The target, the putative L,D-transpeptidase YkuD of Bacillus subtilis: MLTYQVKQGDTLNSIAADFRISTAALLQANPSLQAGLTAGQSIVIPGLPDPYTIPYHIAVSIGAKTLTLSLNNRVMKTYPIAVGKILTQTPTGEFYIINRQRNPGGPFGAYWLSLSKQHYGIHGTNNPASIGKAVSKGCIRMHNKDVIELASIVPNGTRVTINR

The starting binder, a nanobody: QWQLVESGGGLVQAGGSLRLSCTASGFTFRLDLMGWYRQTAGNEREWVAFIRSSGTTWYADSVKGRFTISRDNAKNTVYLQMNSLKPEDTAVYYCAAIPEGWGPGDRYWGQGTPVTVSS

The two are predicted to dock like this:
């Protein structure tokens, strides 16, 4: 199962929100949390595999507006993406793909992949002209064919690194 | 406390019509996308239609030309007019709402309203 290292400022509620699980499920998987939450503590996230068993890695460059898929540290493919506007920038850091939905509908295109950051994800688009631009409210947009391919390759638990 | 309350479901013969409504209340932030999903037993929820607060609409291919989504922003209410209903439209219909700037992974759900289309 995925282990998460608690960061300064985290709460039980914020971790549960980021991983889209209930606080009850988080407590059930981590009985020691009844005594409180401490920065630096390792906790188990139920329903996600150990990321060390997954040979894929996703690297996002906000500046280059690219998403790079690697297998065993070798680049397989680089995709063009849209990222957030200046005032609603895509968050940087280390994340995981935590769940997904085929055909989420509306502006989200053909696929949705949730990141371990509340409200954020990777999704398709019905506006392909937006790809390559900093125009979203923070989510990563891909062409529909690209996000479908990405979703077919990488499992939940895959690490996602987002840099400027 | 927020609520999404659906109404208008029921039993109807094939070729008939139903109008669903969903009213949002108690949200402390603006809901941008509102719409409908549907679910049959043992299956994932299937997207049906969305409408943005600006009035822009999207439809699943299976319902285009038969279903019309509309919205009253003053009442925080979304409507789904379902015409030319088919037995395969039988499902529990769920209202969904997504705040401005959020993805669908964090959408809010109603409790569902059952629709049965008899042959």
């Amino acid at each position: 199962m995925l282990t998460y290292q608690v960061k300064q400022g985290d709460t039980l509620n914020s971790i549960a929100a980021d991983f889209r699980i209930s606080t009850a499920a988080l407590l059930q998987a981590n009985p020691s949390l009844q005594a409180g939450l401490t920065a630096g503590q390792s906790i188990v996230i139920p329903g996600l595999p150990d990321p060390y068993t997954i040979p894929y890695h996703i690297a996002v460059s906000i500046g280059a507006k690219t998403l790079t898929l690697s297998l065993n540290n070798r680049v397989m493919k680089t995709y063009p993406i849209a990222v957030g506007k200046i005032l609603t920038q895509t968050p940087t850091g280390e994340f995981y793909i935590i769940n997904r939905q085929r055909n989420p509908g509306g502006p989200f295109g053909a696929y949705w992949l949730s990141l371990s950051k509340q409200h954020y994800g990777i999704h398709g688009t019905n506006n392909p002209a937006s790809i390559g631009k900093a125009v979203s409210k923070g989510c990563i947009r891909m062409h529909n064919k690209d996000v479908i391919e990405l979703a077919s390759i990488v499992p939940n638990g895959t690490r996602v690194t987002i840099n400027r | 406390q927020w609520q999404l309350v659906e109404s208008g479901g029921g039993l109807v013969q094939a070729g008939g019509s139903l109008r669903l409504s969903c009213t949002a209340s108690g949200f402390t932030f603006r809901l941008d996308l509102m719409g409908w999903y549907r679910q049959t037993a043992g299956n994932e929820r299937e997207w049906v239609a969305f409408i943005r607060s600006s009035g822009t609409t999207w439809y699943a291919d299976s319902v285009k030309g038969r279903f019309t989504i509309s919205r009253d922003n003053a009442k925080n209410t979304v409507y789904l007019q379902m015409n030319s209903l088919k037995p395969e439209d039988t499902a529990v219909y769920y209202c969904a709402a997504i705040p401005e700037g959020w993805g669908p992974g964090d959408r809010y759900w109603g409790q569902g309203t059952p629709v049965t289309v008899s042959s």

The site on YkuD includes strand residues Asn99 to Arg102, Trp112 and Ser114, a loop running from Asn103 to Phe108, and polar loop residues such as Arg20, His119 and Lys137. The nanobody meets the Asn103 to Phe108 loop with its Leu33, Tyr37, Trp47, Phe50 and Trp58, while CDR3 reaches across the site.

Each chain is numbered sequentially, without an antibody numbering scheme, and both happen to have a Pro104. All structures and binding changes here come from computation, with nothing measured at the bench. Each candidate is built on and compared with the template, the best design so far.

## Tryptophan at 106

Asp106 in CDR3 forms a salt bridge with target Arg20 and a hydrogen bond to the backbone of target His119. What does Asp106Trp do?

Computed binding goes down, and the template stays. The tryptophan lies against target Ala17, Arg20 and Gln118, and binder Asp32 gains a salt bridge with target Lys137. These gains apparently cannot repay the loss of the carboxylate's interactions.

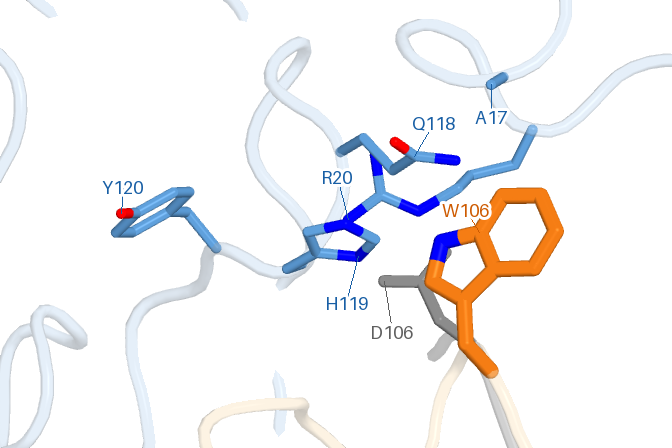
Asp106Trp with target Ala17, Arg20, Gln118 and His119; close-ups show the old side chain in gray, the new in orange and target residues in blue. Each close-up shows one of several predicted models, with close polar atoms joined by dashes; the text goes by what most predictions agree on, which may be fewer bonds.

## Glutamate at 106

How does Asp106Glu fare, lengthening the acid that engages target Arg20 and His119?

Predicted binding is essentially unchanged, so aspartate remains. Glutamate makes the same salt bridge and hydrogen bond, suggesting that charge matters more here than exact length.

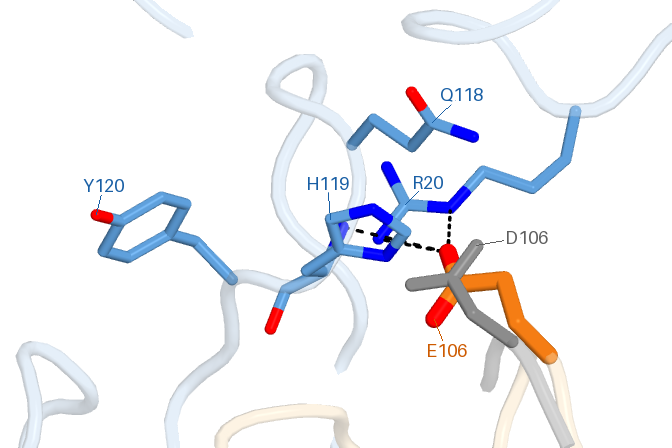
Asp106Glu with target Arg20, Gln118, His119 and Tyr120.

## Across the CDRs

Binder Phe29 and Arg30 make no lasting target contact, Arg52 grazes target Pro107, and Ile98 rests on target Phe108. What follows from combining Phe29Glu, Arg30Ser, Arg52Tyr and Ile98Asn?

This candidate is a far poorer predicted binder and is dropped. The pose shifts: Asn98 has no stable partner, Tyr52 only brushes target Phe108, Leu33 leaves the target loop, and Glu100 loses its salt bridge to target Lys137. New framework contacts, from Tyr37 to target Gln101 and Glu44 to target Arg102, do not compensate. Lost hydrophobic packing at 98 is a plausible cause, though it is not isolated.

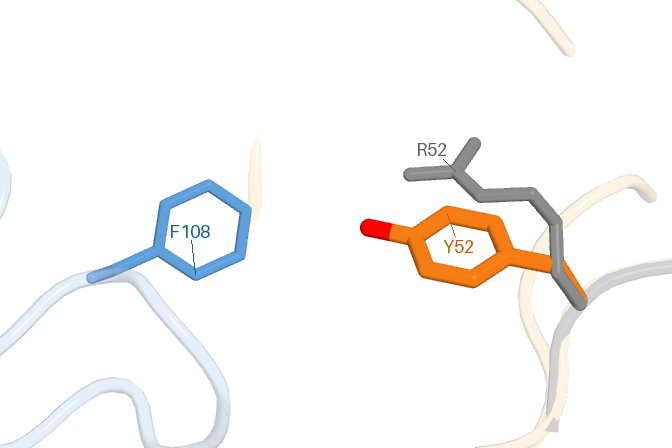
Arg52Tyr near target Phe108, with the old binder laid onto the new pose.

## Positions 50, 98, 103 and 107

Binder Phe50 covers target Gly105 and Gly106, and Ile98 meets target Phe108. Binder Gly103 shares a backbone hydrogen bond with target His119, while Arg107 bonds to target Gln101. What happens with Phe50Asn, Ile98Tyr, Gly103Trp and Arg107Thr?

Computed binding falls sharply, and none is kept. The nanobody can no longer be placed reliably, so its new contacts are unknown. Removing an aromatic face while crowding CDR3 may spoil the fit.

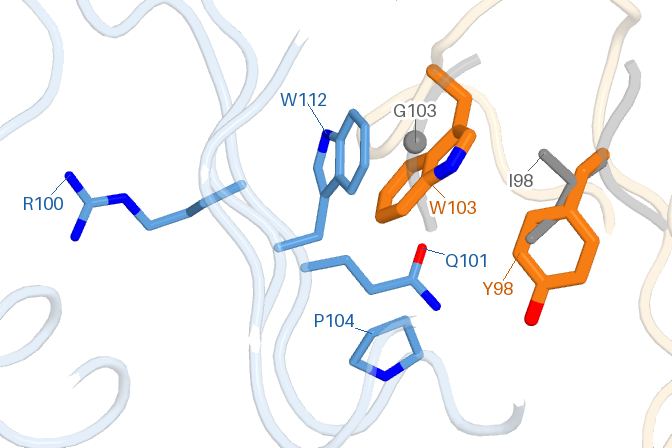
Gly103Trp and Ile98Tyr with target Arg100, Gln101, Pro104 and Trp112, the old binder overlaid on the new pose.

## Leucine at 107

Arg107Leu replaces the side chain that hydrogen bonds to target Gln101 with a hydrocarbon. How does the prediction respond?

It hardly moves, and the template stands. Leucine only skims target Gln101, which now bonds to binder Tyr37. Binder Phe50 loses touch with target Gly106, and Asp106 loses its bond to target His119. The arginine's hydrogen bond seems replaceable.

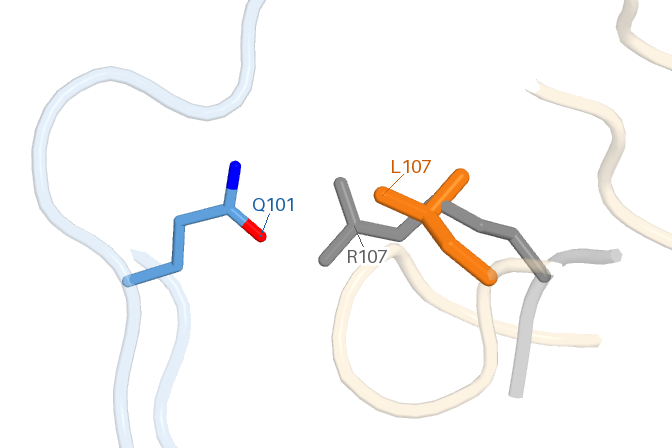
Arg107Leu beside target Gln101.

## Phenylalanine at 104

The binder's Pro104 sits against the target's Pro104, Phe108 and Trp112. What does Pro104Phe bring?

The candidate performs about like the template in silico and is not adopted. Phenylalanine keeps those partners and adds target Gln101. Binder Arg52 gains contact with target Pro107, and Asp106 engages target His119 more closely, but Arg107 loses its hydrogen bond. The gains and losses may cancel.

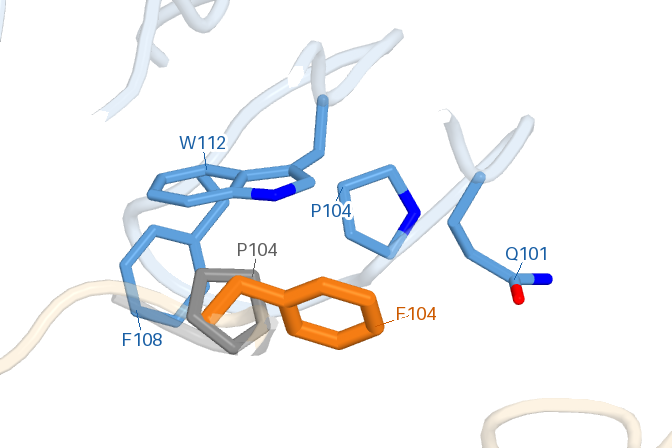
Pro104Phe among target Gln101, Pro104, Phe108 and Trp112.

## Positions 58, 98, 101 and 104

Binder Trp58 lies on target Gly106 and Pro107, binder Ile98 and Pro104 both touch target Phe108, and Gly101 grazes target His119 and Lys137. How do Trp58Ser, Ile98Phe, Gly101Asp and Pro104Arg fare together?

They are predicted to weaken binding greatly and are discarded. No trustworthy pose emerges. Stripping away a large ring and putting a charge into a hydrophobic patch could each contribute, but their effects cannot be separated.

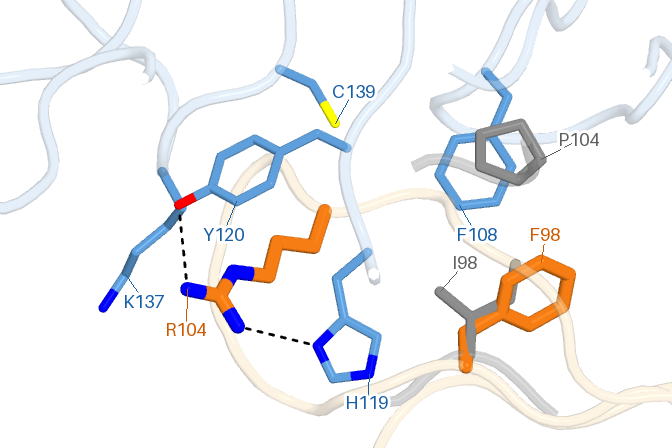
Pro104Arg and Ile98Phe with target Phe108, His119, Tyr120 and Lys137, the old binder overlaid on the new pose.

## Threonine at 102

Trp102 in CDR3 leans on target His119. What is the effect of shrinking it with Trp102Thr?

Predicted binding stays about level, and tryptophan is retained. Threonine still reaches the histidine, although binder Trp47 and Phe50 lose target Gly106, and Ile98 loses target Phe108. A large ring appears unnecessary at 102.

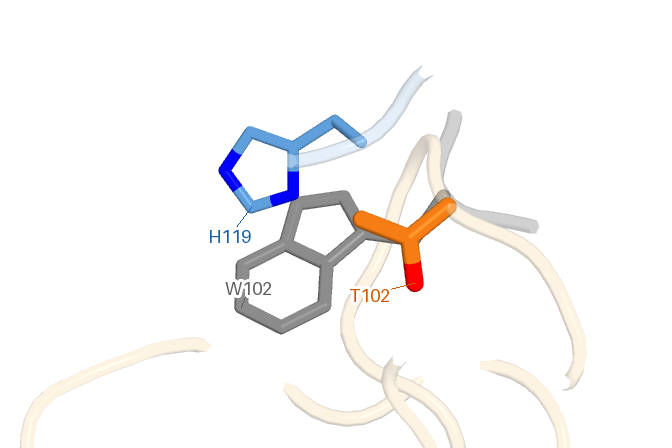
Trp102Thr beside target His119.

## Tryptophan at 104

Binder Pro104 still nestles against target Pro104, Phe108 and Trp112. What about Pro104Trp?

Computed binding goes up, and this candidate becomes the template. Tryptophan keeps the proline's partners and adds target Gln101, which loses its bond to binder Arg107. Phenylalanine touches the same residues without benefit, so the contacts alone do not explain the gain. The broader indole may cover the patch more fully.

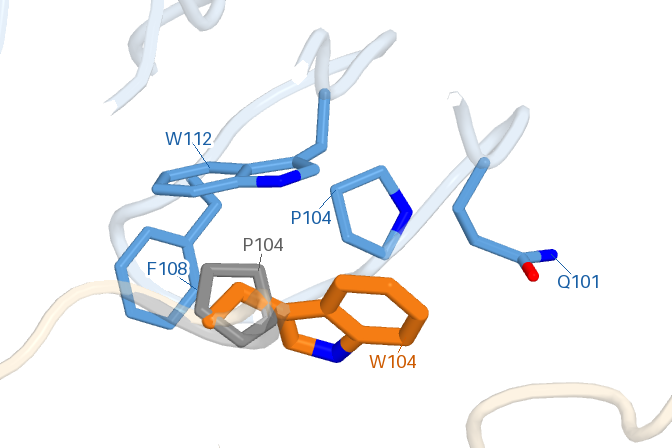
Pro104Trp among target Gln101, Pro104, Phe108 and Trp112.

## Positions 98 and 104 to 106

Binder Ile98 and Trp104 now share target Phe108, binder Gly105 brushes target Trp112 and Ser114, and Asp106 pairs with target Arg20. What comes of Ile98Val, Trp104Leu, Gly105Ala and Asp106Tyr?

The candidate underperforms badly in silico, leaving the template in place. There is no dependable pose to inspect. Losing the acid would fit the Asp106Trp result, and smaller side chains at 98 and 104 may also loosen the packing.

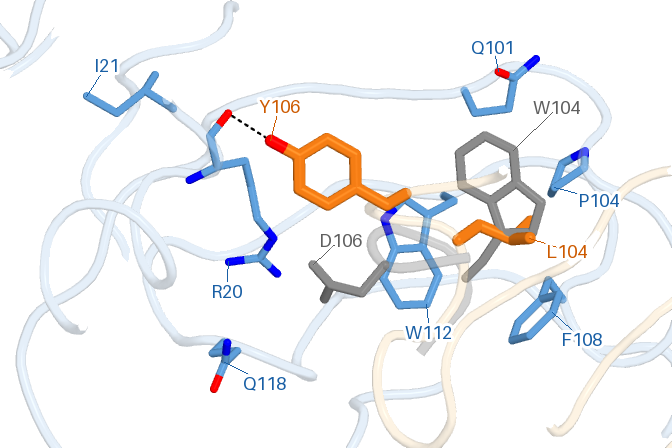
Trp104Leu and Asp106Tyr with target residues including Arg20, Phe108 and Trp112.

## Positions 31 and 104 to 106

Leu31 in CDR1 has no regular target partner. Binder Trp104 covers the target's aromatic patch, binder Gly105 lies near target Ser114, and Asp106 holds target Arg20 and His119. What comes of Leu31Ile, Trp104Pro, Gly105Thr and Asp106Glu?

Predicted binding is improved, and all four substitutions enter the template. Thr105 presses against target Asn99 and hydrogen bonds to target Ser114. Glu106 keeps the aspartate's interactions, adding packing and another bond to target His119. The restored proline gives up target Gln101, which bonds to binder Tyr37 and Arg107. Target His119 also gains a bond from binder Trp102 while losing the one from Gly103.

Threonine is a tempting explanation, since it supplies a side chain where there was none and Asp106Glu alone made little difference earlier. Still, the gain belongs to the combination.

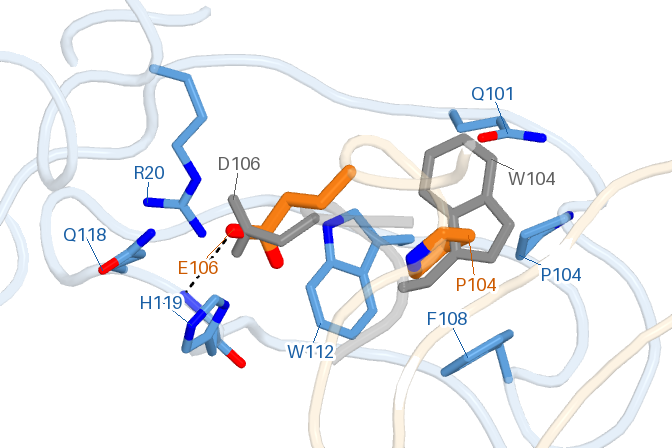
Trp104Pro and Asp106Glu with target residues including Arg20, Phe108, Trp112 and His119.

## Position 102 in a new setting

Binder Trp102 now hydrogen bonds to target His119 as well as leaning on it. How does Trp102Thr fare here?

Computed binding holds roughly steady, and the substitution is left out. Threonine keeps the packing without the bond, and binder Thr105 gains contact with target Trp112. Meanwhile Glu100 loses its salt bridge and Glu106 part of its hold on target His119. The binder's loop seems able to trade one contact for another.

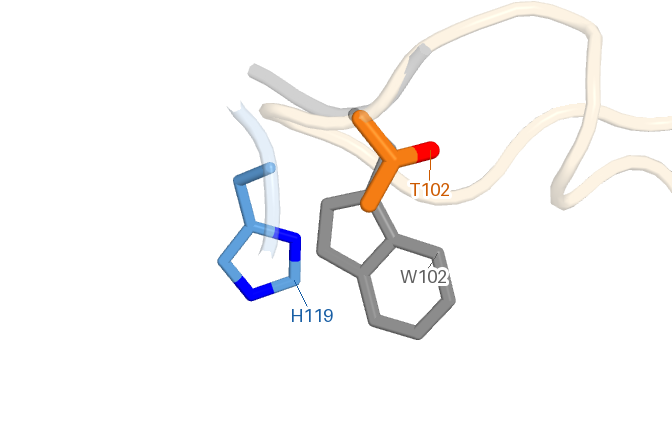
Trp102Thr next to target His119.

## Threonine at 101

Binder Gly101 scarcely reaches target His119. What does adding a side chain through Gly101Thr do?

It makes no clear difference to predicted binding, so glycine stays. Threonine only grazes target His119 and Lys137, probably too lightly to matter.

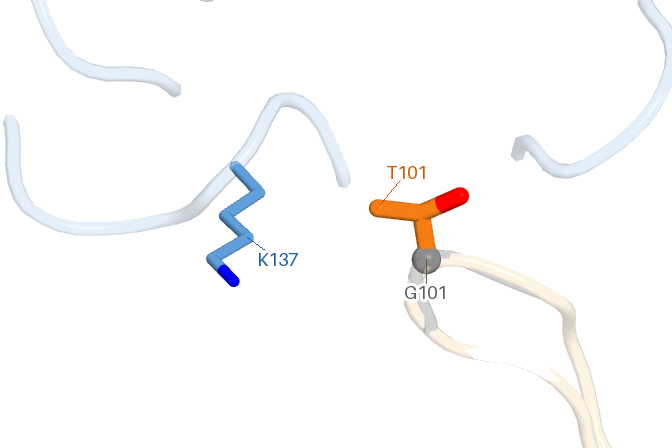
Gly101Thr near target Lys137.

## Serine at 105

Binder Thr105 touches target Asn99 and bonds to target Ser114. What happens when Thr105Ser removes its methyl group but keeps its hydroxyl?

Predicted binding is reduced, and threonine remains. Serine bonds to target Ser114 and Arg20 but no longer rests against Asn99. Binder Tyr37 and Trp102 each lose a hydrogen bond, while Glu100 and Glu106 gain some packing. The methyl group likely fills space and helps orient CDR3.

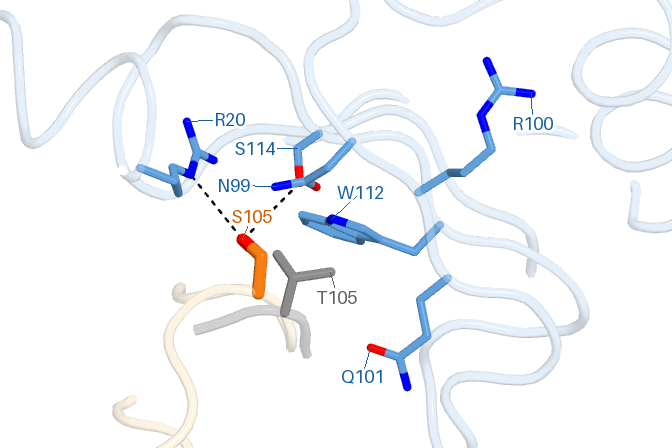
Thr105Ser with target residues including Arg20, Asn99 and Ser114.

## Glutamate at 29

Phe29 in CDR1 has no persistent contact with YkuD. What does Phe29Glu do alone?

The candidate slightly outperforms the template in silico and replaces it. Glutamate makes no lasting contact either, so the interface does not explain this small gain. The result suggests that Phe29Glu was not the culprit in the earlier combination containing it.

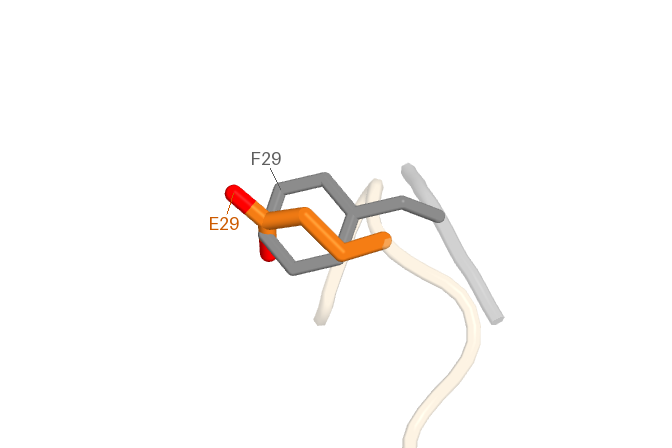
Phe29Glu, with no target residue close enough to draw.

## Glycine at 104

The ring of binder Pro104 lies against target Pro104, Phe108 and Trp112. What follows from Pro104Gly?

Computed binding drops steeply, and proline is kept. Glycine makes only glancing contact with target Gln101, Phe108 and Trp112. Binder Trp47 loses target Pro104, Ile98 loses target Phe108, and Tyr37 loses target Gln101, despite new contacts from binder Glu100, Thr105 and Arg107. Glycine probably leaves a hydrophobic gap and makes the loop more flexible.

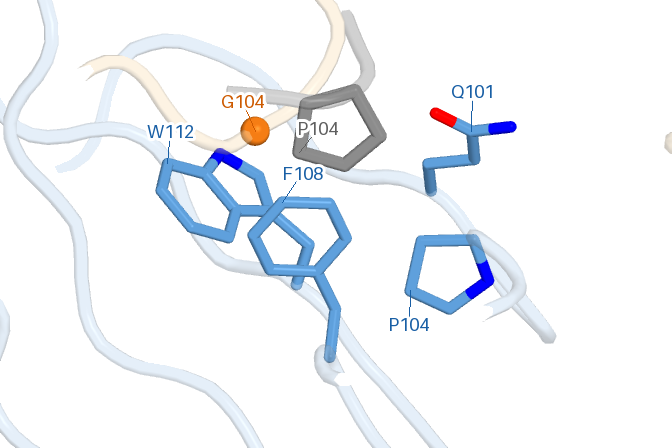
Pro104Gly among target Gln101, Pro104, Phe108 and Trp112.

## What YkuD wants from a binder

The best design overall: QWQLVESGGGLVQAGGSLRLSCTASGFTERIDLMGWYRQTAGNEREWVAFIRSSGTTWYADSVKGRFTISRDNAKNTVYLQMNSLKPEDTAVYYCAAIPEGWGPTERYWGQGTPVTVSS

It carries Phe29Glu, Leu31Ile, Gly105Thr and Asp106Glu, and is a far better predicted binder than the start, with a confidently modelled interface.

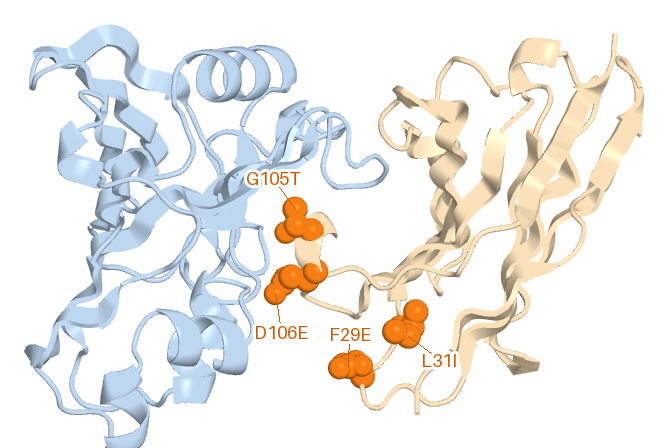
The final complex, with the target pale blue, the binder pale orange and side chains that differ from the start as orange spheres.

The predictions favor a hydrophobic cradle for the target's loop from Pro104 to Phe108, built from binder Leu33, Trp47, Phe50, Trp58 and Ile98, with Tyr37 supplying hydrogen bonds. Every candidate that alters this cradle fares much worse, although each carries other substitutions too.

In CDR3, they favor a ring at 104 against target Phe108 and Trp112. Proline and phenylalanine serve about equally, and tryptophan does better in the starting background. Position 105 suits threonine, which combines packing on target Asn99 with a bond to target Ser114. Position 106 suits either acid, facing target Arg20 and His119. Binder positions 101, 102 and 107 tolerate the single substitutions tried.

The predictions argue against emptying position 104, trimming Thr105 to serine, exchanging the acid at 106 for an aromatic residue, or replacing several packing residues at once.